# Side-chain requirements of a minibinder against bacterial tRNA-specific adenosine deaminase

The surface covered by the binder centred on the N-terminal helix of bacterial tRNA-specific adenosine deaminase and extended onto a neighbouring strand. Along this helix, small alanine side chains lay among larger aliphatic and charged ones, while several arginines bordered the site.

The target sequence was: MDDAGFMRVALAEAAKAAASGEVPVGAVVVCGGKVFARGANRPIAASDPTAHAEIVALRRAARRRGNYRLPDCDLYVTVEPCAMCLGALVQTRIRRLVFGAPDPKAGAVSSTMRFPFERLNHRPEVLAGILAAESSALLRDFFRERRNS

The starting design, a minibinder of 68 residues, was: QSSYIRRFARYFRKIAKEFTPDELREMIEIYEDDIMDDDDDDDDSEESLDFTYIFLSALAEALRRRNQ

Folding the sequences together gives this model.
């Protein structure tokens, strides 16, 4: 499975979030070329402002590994991560960050800020824009459906 | 809501068509394993589990069509 394939898994998680009334963001942790953990955005359902798809997926991966460090793993997320999630990613030593659509409101890689990885003790490789159109369409459909219902 | 479920079922079928047969087999295993794990830990809704089954069904159907 290539980067687009793993992002499609993340898009399936995003669609699950949408179906549950959550903003459709999905995330996948990939270790050794295999899906290791998945997460769907759920701050409303969990009553937890930190329950973003990335955080859910990283917690599951760390628990499964028995270690919060995941230096051999990649994180795929359908939407540009916020500063909170980038901070969590640094703590886990994630090797690569792959994301889809930019988030002009909360995205911290390069939208609302340029996250200062170089000033921290870990810097992931970053790849943007993988299946961005698909991620954007799911977001637009979600918000349009709620206004028009 | 049945119309809401049908809309996401169509979306899931669209996603499933983008995978190769080998990828579909891998995905089916992944989602089957998650169903077993989620039963232990997650208070999350019956709707979340329902959509996991719907996606799993879409993957299986896509694989069957590739084998014809």
């Amino acid at each position: 499975m290539d980067d687009a394939g793993f992002m499609r898994v993340a898009l399936a998680e995003a669609a699950k979030a949408a179906a549950s009334g959550e903003v459709p963001v999905g995330a996948v942790v990939v270790c050794g070329g295999k899906v290791f953990a998945r997460g769907a955005n759920r701050p409303i359902a969990a009553s937890d402002p930190t329950a973003h798809a990335e955080i859910v997926a990283l917690r599951r991966a760390a628990r499964r590994r028995g270690n919060y460090r995941l230096p051999d793993c990649d994180l795929y997320v359908t939407v540009e991560p916020c500063a909170m999630c980038l901070g969590a990613l640094v703590q886990t030593r994630i090797r690569r960050l792959v994301f889809g659509a930019p988030d002009p409101k909360a995205g911290a890689v390069s939208s609302t800020m340029r996250f200062p990885f170089e000033r921290l003790n870990h810097r992931p490789e970053v790849l943007a824009g993988i299946l961005a159109a698909e991620s954007s369409a799911l977001l637009r459909d979600f918000f349009r459906e709620r206004r028009n219902s | 809501q049945s119309s809401y479920i049908r809309r996401f079922a169509r979306y899931f079928r669209k996603i499933a068509k983008e995978f190769t047969p080998d990828e579909l087999r891998e995905m089916i295993e992944i989602y089957e394993d998650d169903i077993m794990d989620d039963d232990d830990d997650d208070d999350d809704s019956e709707e979340s589990l329902d959509f996991t089954y719907i996606f799993l069904s879409a993957l299986a159907e896509a694989l069957r069509r590739r084998n014809q």

The binder's first helix ran along the target from R8 to A19. Its second helix reached target M1, V9, E13, V35 and R38, an acidic loop approached target R42 and R60, and its third helix met target A12 and A19. All structures and effects on binding described here were computed rather than measured, and they may be mistaken. Each round introduced an edit into the parent sequence, meaning the best design up to that point, and was judged against it. Residues belong to the binder unless identified as the target's.

Round 1. The edit F8H replaced a phenylalanine in the first helix that lay across target A15, A18 and A19. It was predicted to be tolerated, but offered no gain and was not kept. The histidine touched only target A18, which suggested that a smaller, more polar ring could serve here without covering the whole alanine patch.

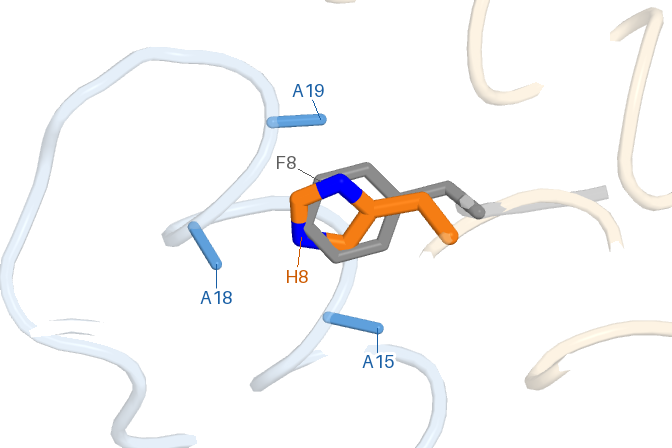
The F8H edit beside target A15, A18 and A19, with the old side chain in gray, the new one in orange and target residues in blue. The close-ups each come from a single predicted structure, whose polar contacts are dashed; some don't hold up in repeat predictions, and the text doesn't count them.

Round 2. In the acidic loop, D42E lengthened an aspartate that formed salt bridges with target R42 and R60. Predicted affinity was essentially unchanged, and the parent sequence stood. The glutamate merely grazed target R42, while F19 gained contact with target V9. The lost salt bridges may have been worth little, as is common for ion pairs exposed to water.

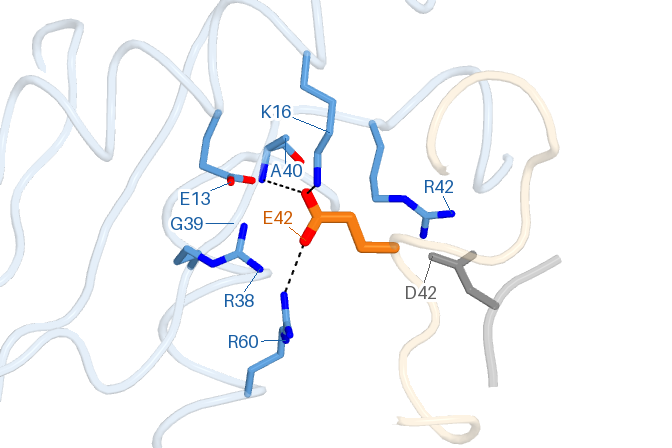
D42E, with the old binder superimposed on the new pose, among target residues including R38, R42 and R60.

Round 3. T52D placed a negative charge in the third helix, where threonine had made only marginal contact with target K16. The variant was expected to be a stronger binder and became the parent sequence. D52 formed salt bridges with target K16 and R38, and D34 gained one with target R64. These attractions apparently outweighed the cost of bringing the new carboxylate close to the similarly charged target E13.

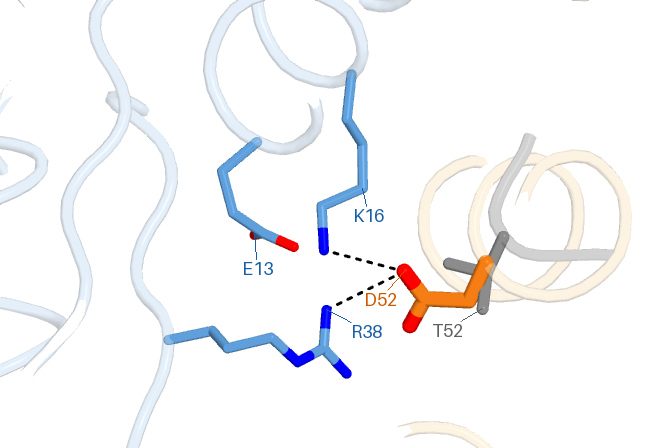
T52D with target E13, K16 and R38.

Round 4. D52E added a methylene group to the aspartate that now paired with target K16 and R38. Predicted affinity was lower, so D52 was retained. The glutamate had the same charged neighbours, but I15 lost contact with target L11 and D34 lost its bridge to target R64. Accommodating the longer side chain may have disturbed the fit elsewhere.

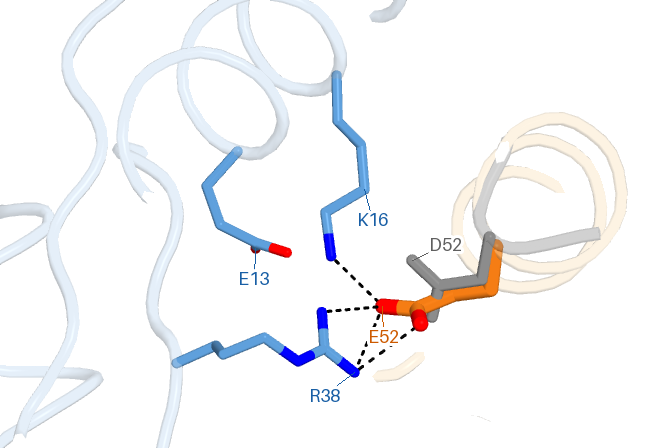
D52E beside target E13, K16 and R38.

Round 5. The isoleucine exchanged in I15E rested against target R8, L11 and A12. This edit was predicted to be damaging and was discarded. The glutamate only brushed target R8 and E134, and F8, F12 and F19 each lost some packing. A carboxylate was probably a poor substitute for a branched hydrocarbon on this largely nonpolar patch, even with an arginine nearby.

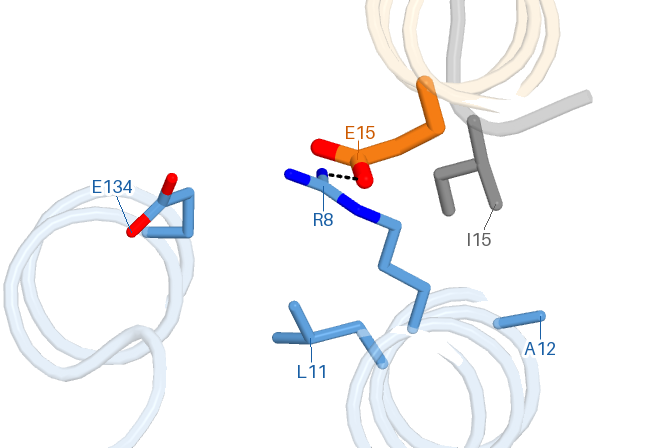
I15E with target R8, L11, A12 and E134.

Round 6. E18M removed the charge from a first-helix residue that both lay against target R8 and formed a salt bridge with it. The edit was expected to reduce affinity, and E18 stayed. Methionine contacted target E134 instead, and the binder shifted: Y4 and R7 made new contacts with target S20 and A19, respectively, while R7 lost its bridge to target E145 and F8 and Y11 lost packing. The glutamate may therefore have helped to hold the helix in register.

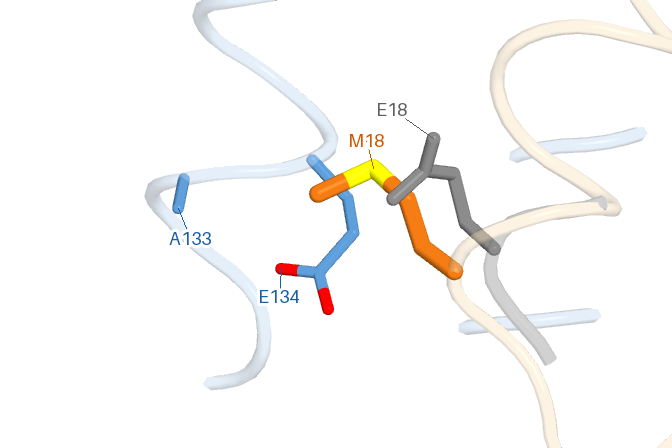
E18M near target A133 and E134, with the old binder overlaid on the new pose.

Round 7. F19Y added a hydroxyl to the loop phenylalanine nestled among target M1, G5, R8 and V9. The result was expected to be a weaker binder and was set aside. Tyrosine kept only the contact with target R8, and the bridge from D34 to target R64 disappeared. The hydroxyl plausibly found neither room nor a hydrogen-bond partner where the phenyl ring had sat.

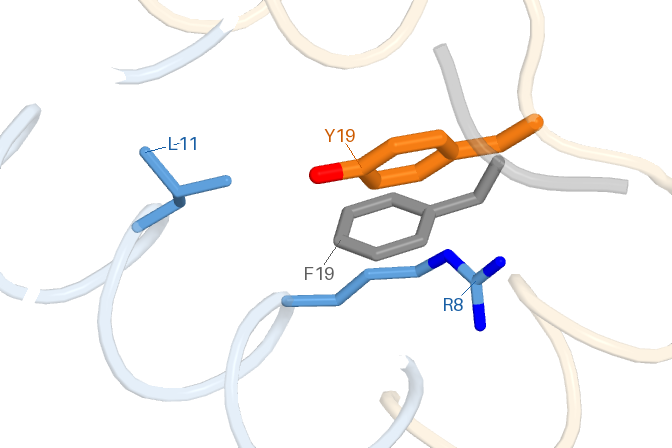
F19Y near target R8 and L11, with the old binder superimposed on the new pose.

Round 8. In the second helix, Y31A truncated a tyrosine that hydrogen-bonded to target E13 and leaned on target R38. Predicted affinity was far lower, and the edit was rejected. The binder could no longer be placed reliably on the target, so no new contacts could be assigned. Because alanine removed both bulk and a hydrogen bond, this round alone could not distinguish their contributions.

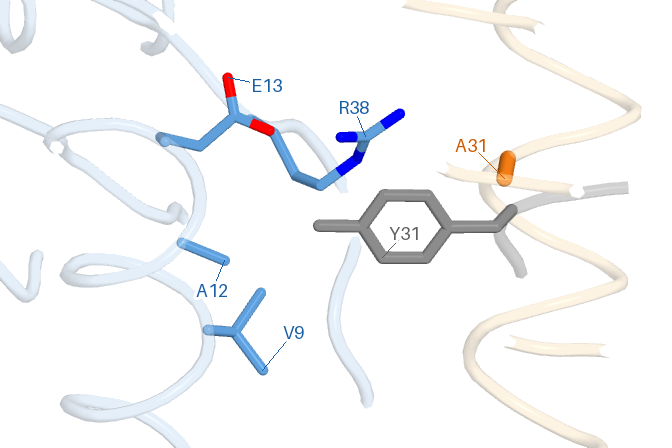
Y31A with target V9, A12, E13 and R38.

Round 9. D42Y introduced an aromatic ring at a loop position that, in the current parent sequence, had no persistent contact with the target. It was predicted to be harmless, without enough benefit to be adopted. The tyrosine hydrogen-bonded to target R59 and lay against target R59 and R60, while Y11 reached target L138. The cost of ordering a flexible loop may have offset these additions.

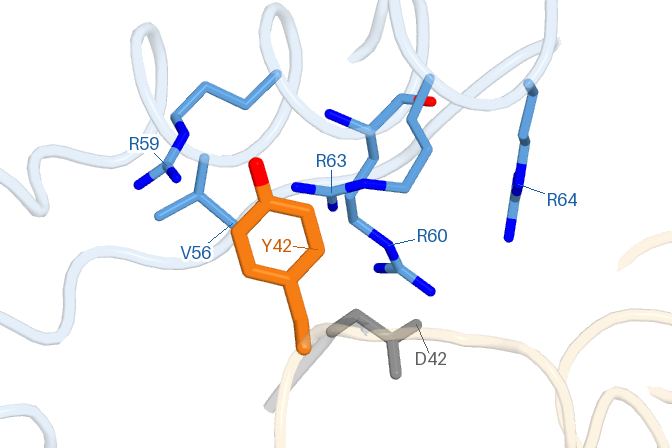
D42Y among target V56, R59, R60, R63 and R64.

Round 10. The adjacent aspartate, which only skimmed target R63, was neutralised by D41T. Predicted affinity stayed about level, leaving the parent sequence as it was. Threonine found no stable partner, and E18 lost its salt bridge with target R8. Position 41 seemed to contribute little, and the result hinted that losing this bridge did not by itself explain the effect of E18M.

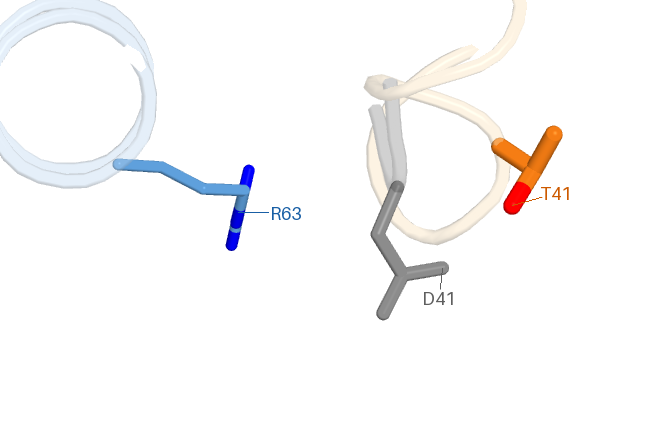
D41T beside target R63.

Round 11. I30F enlarged a second-helix residue that touched V35 on the target's strand. Predicted affinity was much higher, and the edit was carried forward alongside T52D. The phenylalanine spread over target V35, F36 and R38. Elsewhere, Y11 gained contact with target L138 and D34 ceased to pack against target R38. The broad ring probably buried a stretch of strand that isoleucine could not reach.

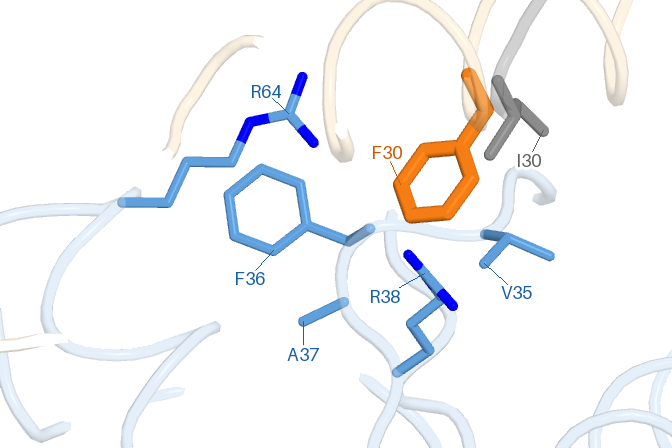
I30F with target V35, F36, A37, R38 and R64.

Round 12. In the third helix, E47F replaced a glutamate lying against target S20. The edit was predicted to be tolerated and no more, so it was not retained. The ring contacted target A19 as well as S20, but this spot at the end of the target helix was perhaps too exposed to reward a large hydrophobic group.

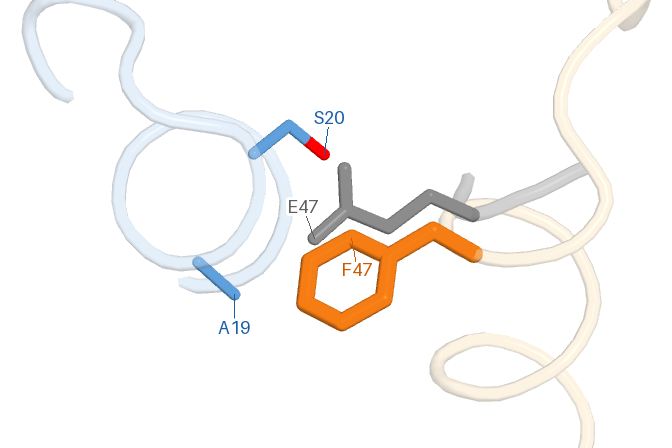
E47F beside target A19 and S20.

Round 13. F30A removed the ring that covered target V35, F36 and R38. This was predicted to be very harmful, and F30 remained. Alanine made no lasting contact, and the distant Y4 lost its hold on target A18 and A19. New contacts from D34 to target R38 and from D43 to target R42 did not compensate. The order of alanine, isoleucine and phenylalanine supported the inference that this position rewarded coverage of the strand.

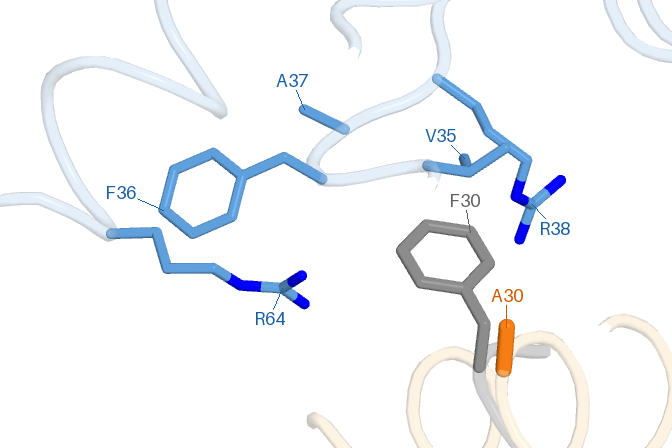
F30A with target V35, F36, A37, R38 and R64.

Round 14. F12L substituted an aliphatic side chain for a first-helix ring seated on target A12 and A15. The variant was expected to bind about as well as the parent sequence, which was kept. Leucine maintained contact with target A12, and Y4 gained packing against target E145. Hydrophobic character appeared sufficient here without aromaticity.

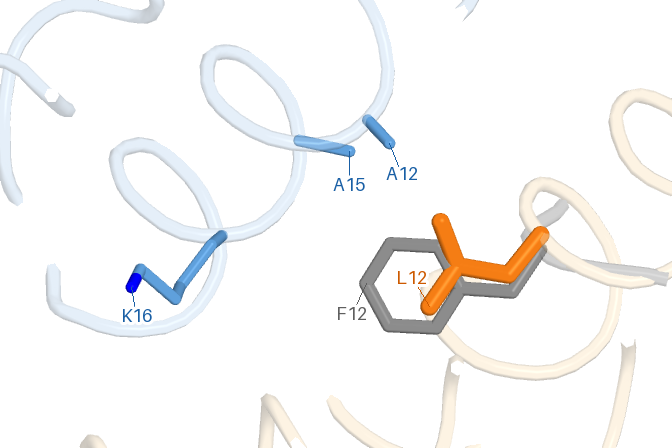
F12L near target A12, A15 and K16.

Round 15. Y31M exchanged the tyrosine contacting target E13 and R38 for a flexible, nonpolar residue. Predicted affinity was little altered, and the tyrosine stayed. Methionine still lay against target R38 but made no hydrogen bond to target E13. Set beside Y31A, this suggested that bulk mattered more than the hydroxyl, although the alanine had been tested before F30 was present.

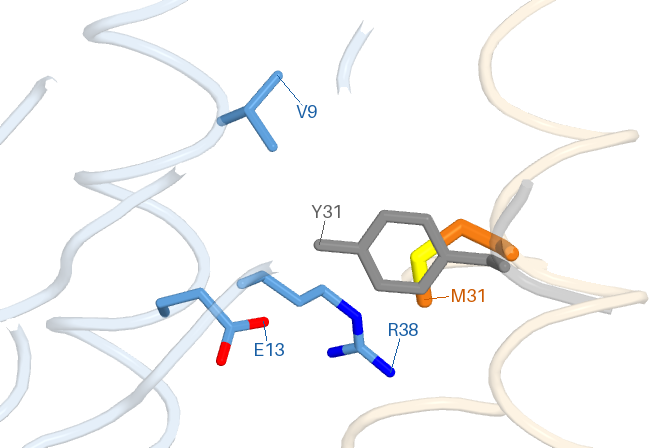
Y31M with target V9, E13 and R38.

Round 16. D42S put a small, neutral residue in place of the loop aspartate, which by then made only glancing contact with target R60. The edit was predicted to be harmless but was not carried forward. Serine had no consistent target partner. Since glutamate, tyrosine and serine had all performed much like aspartate, position 42 was probably peripheral to binding.

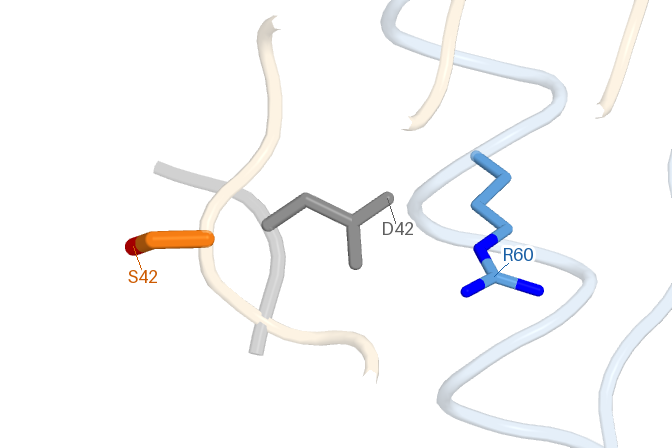
D42S beside target R60.

Round 17. F55N replaced a third-helix phenylalanine resting on target A12 with a small amide. It was expected to reduce affinity sharply and was rejected. No dependable bound arrangement emerged. The modest contact with target A12 did not readily explain so large an effect; the ring may also have supported the packing of the binder's own helices.

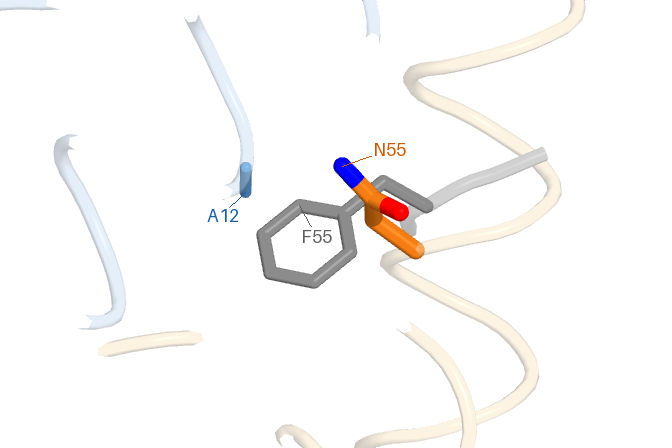
F55N with target A12.

Round 18. In the second helix, M27L changed a methionine that lay against target M1 and V9. The edit was predicted to be advantageous and entered the parent sequence. Leucine touched the same residues, so the contacts alone did not account for the gain. Its branched, less flexible side chain may have fitted more snugly or lost less freedom on binding.

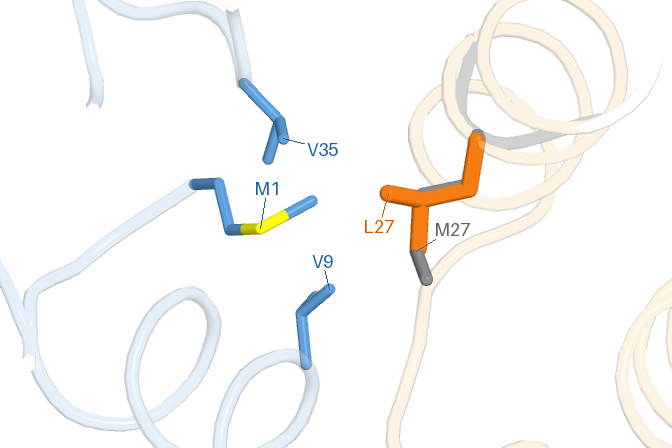
M27L among target M1, V9 and V35.

The best design overall carried M27L/I30F/T52D. Its predicted affinity was far higher than that of the starting design, and its interface was modelled with confidence.

Its sequence was: QSSYIRRFARYFRKIAKEFTPDELRELIEFYEDDIMDDDDDDDDSEESLDFDYIFLSALAEALRRRNQ

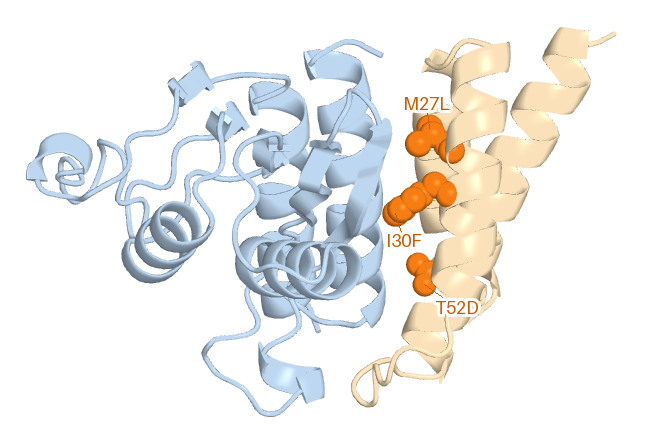
The whole final complex, with the target in pale blue, the binder in pale orange and the side chains that differ from the start as orange spheres.

Taken together, the predictions favoured a binder that covered the target's N-terminal helix and adjacent strand with well-fitted nonpolar side chains. These were isoleucine at position 15 against target R8, L11 and A12, phenylalanine at 19 and leucine at 27 around target M1 and V9, and phenylalanine at 55 over target A12. The largest gain came from phenylalanine at 30, which in the final model spanned target V35 to R38. Position 31 appeared to need a substantial side chain against target R38, with either tyrosine or methionine serving. Among charged residues, the predictions favoured a short aspartate at 52, paired with target K16 and R38, and glutamate at 18 beside target R8.

Positions 8 and 12 accepted histidine and leucine, respectively, and the edits at 41, 42 and 47 brought no clear predicted benefit even when they added contacts. The predictions argued against placing charged or polar groups at 15, 19 or 55, lengthening the acid at 52, exchanging the acid at 18 for methionine, and cutting back 30 or 31 to alanine.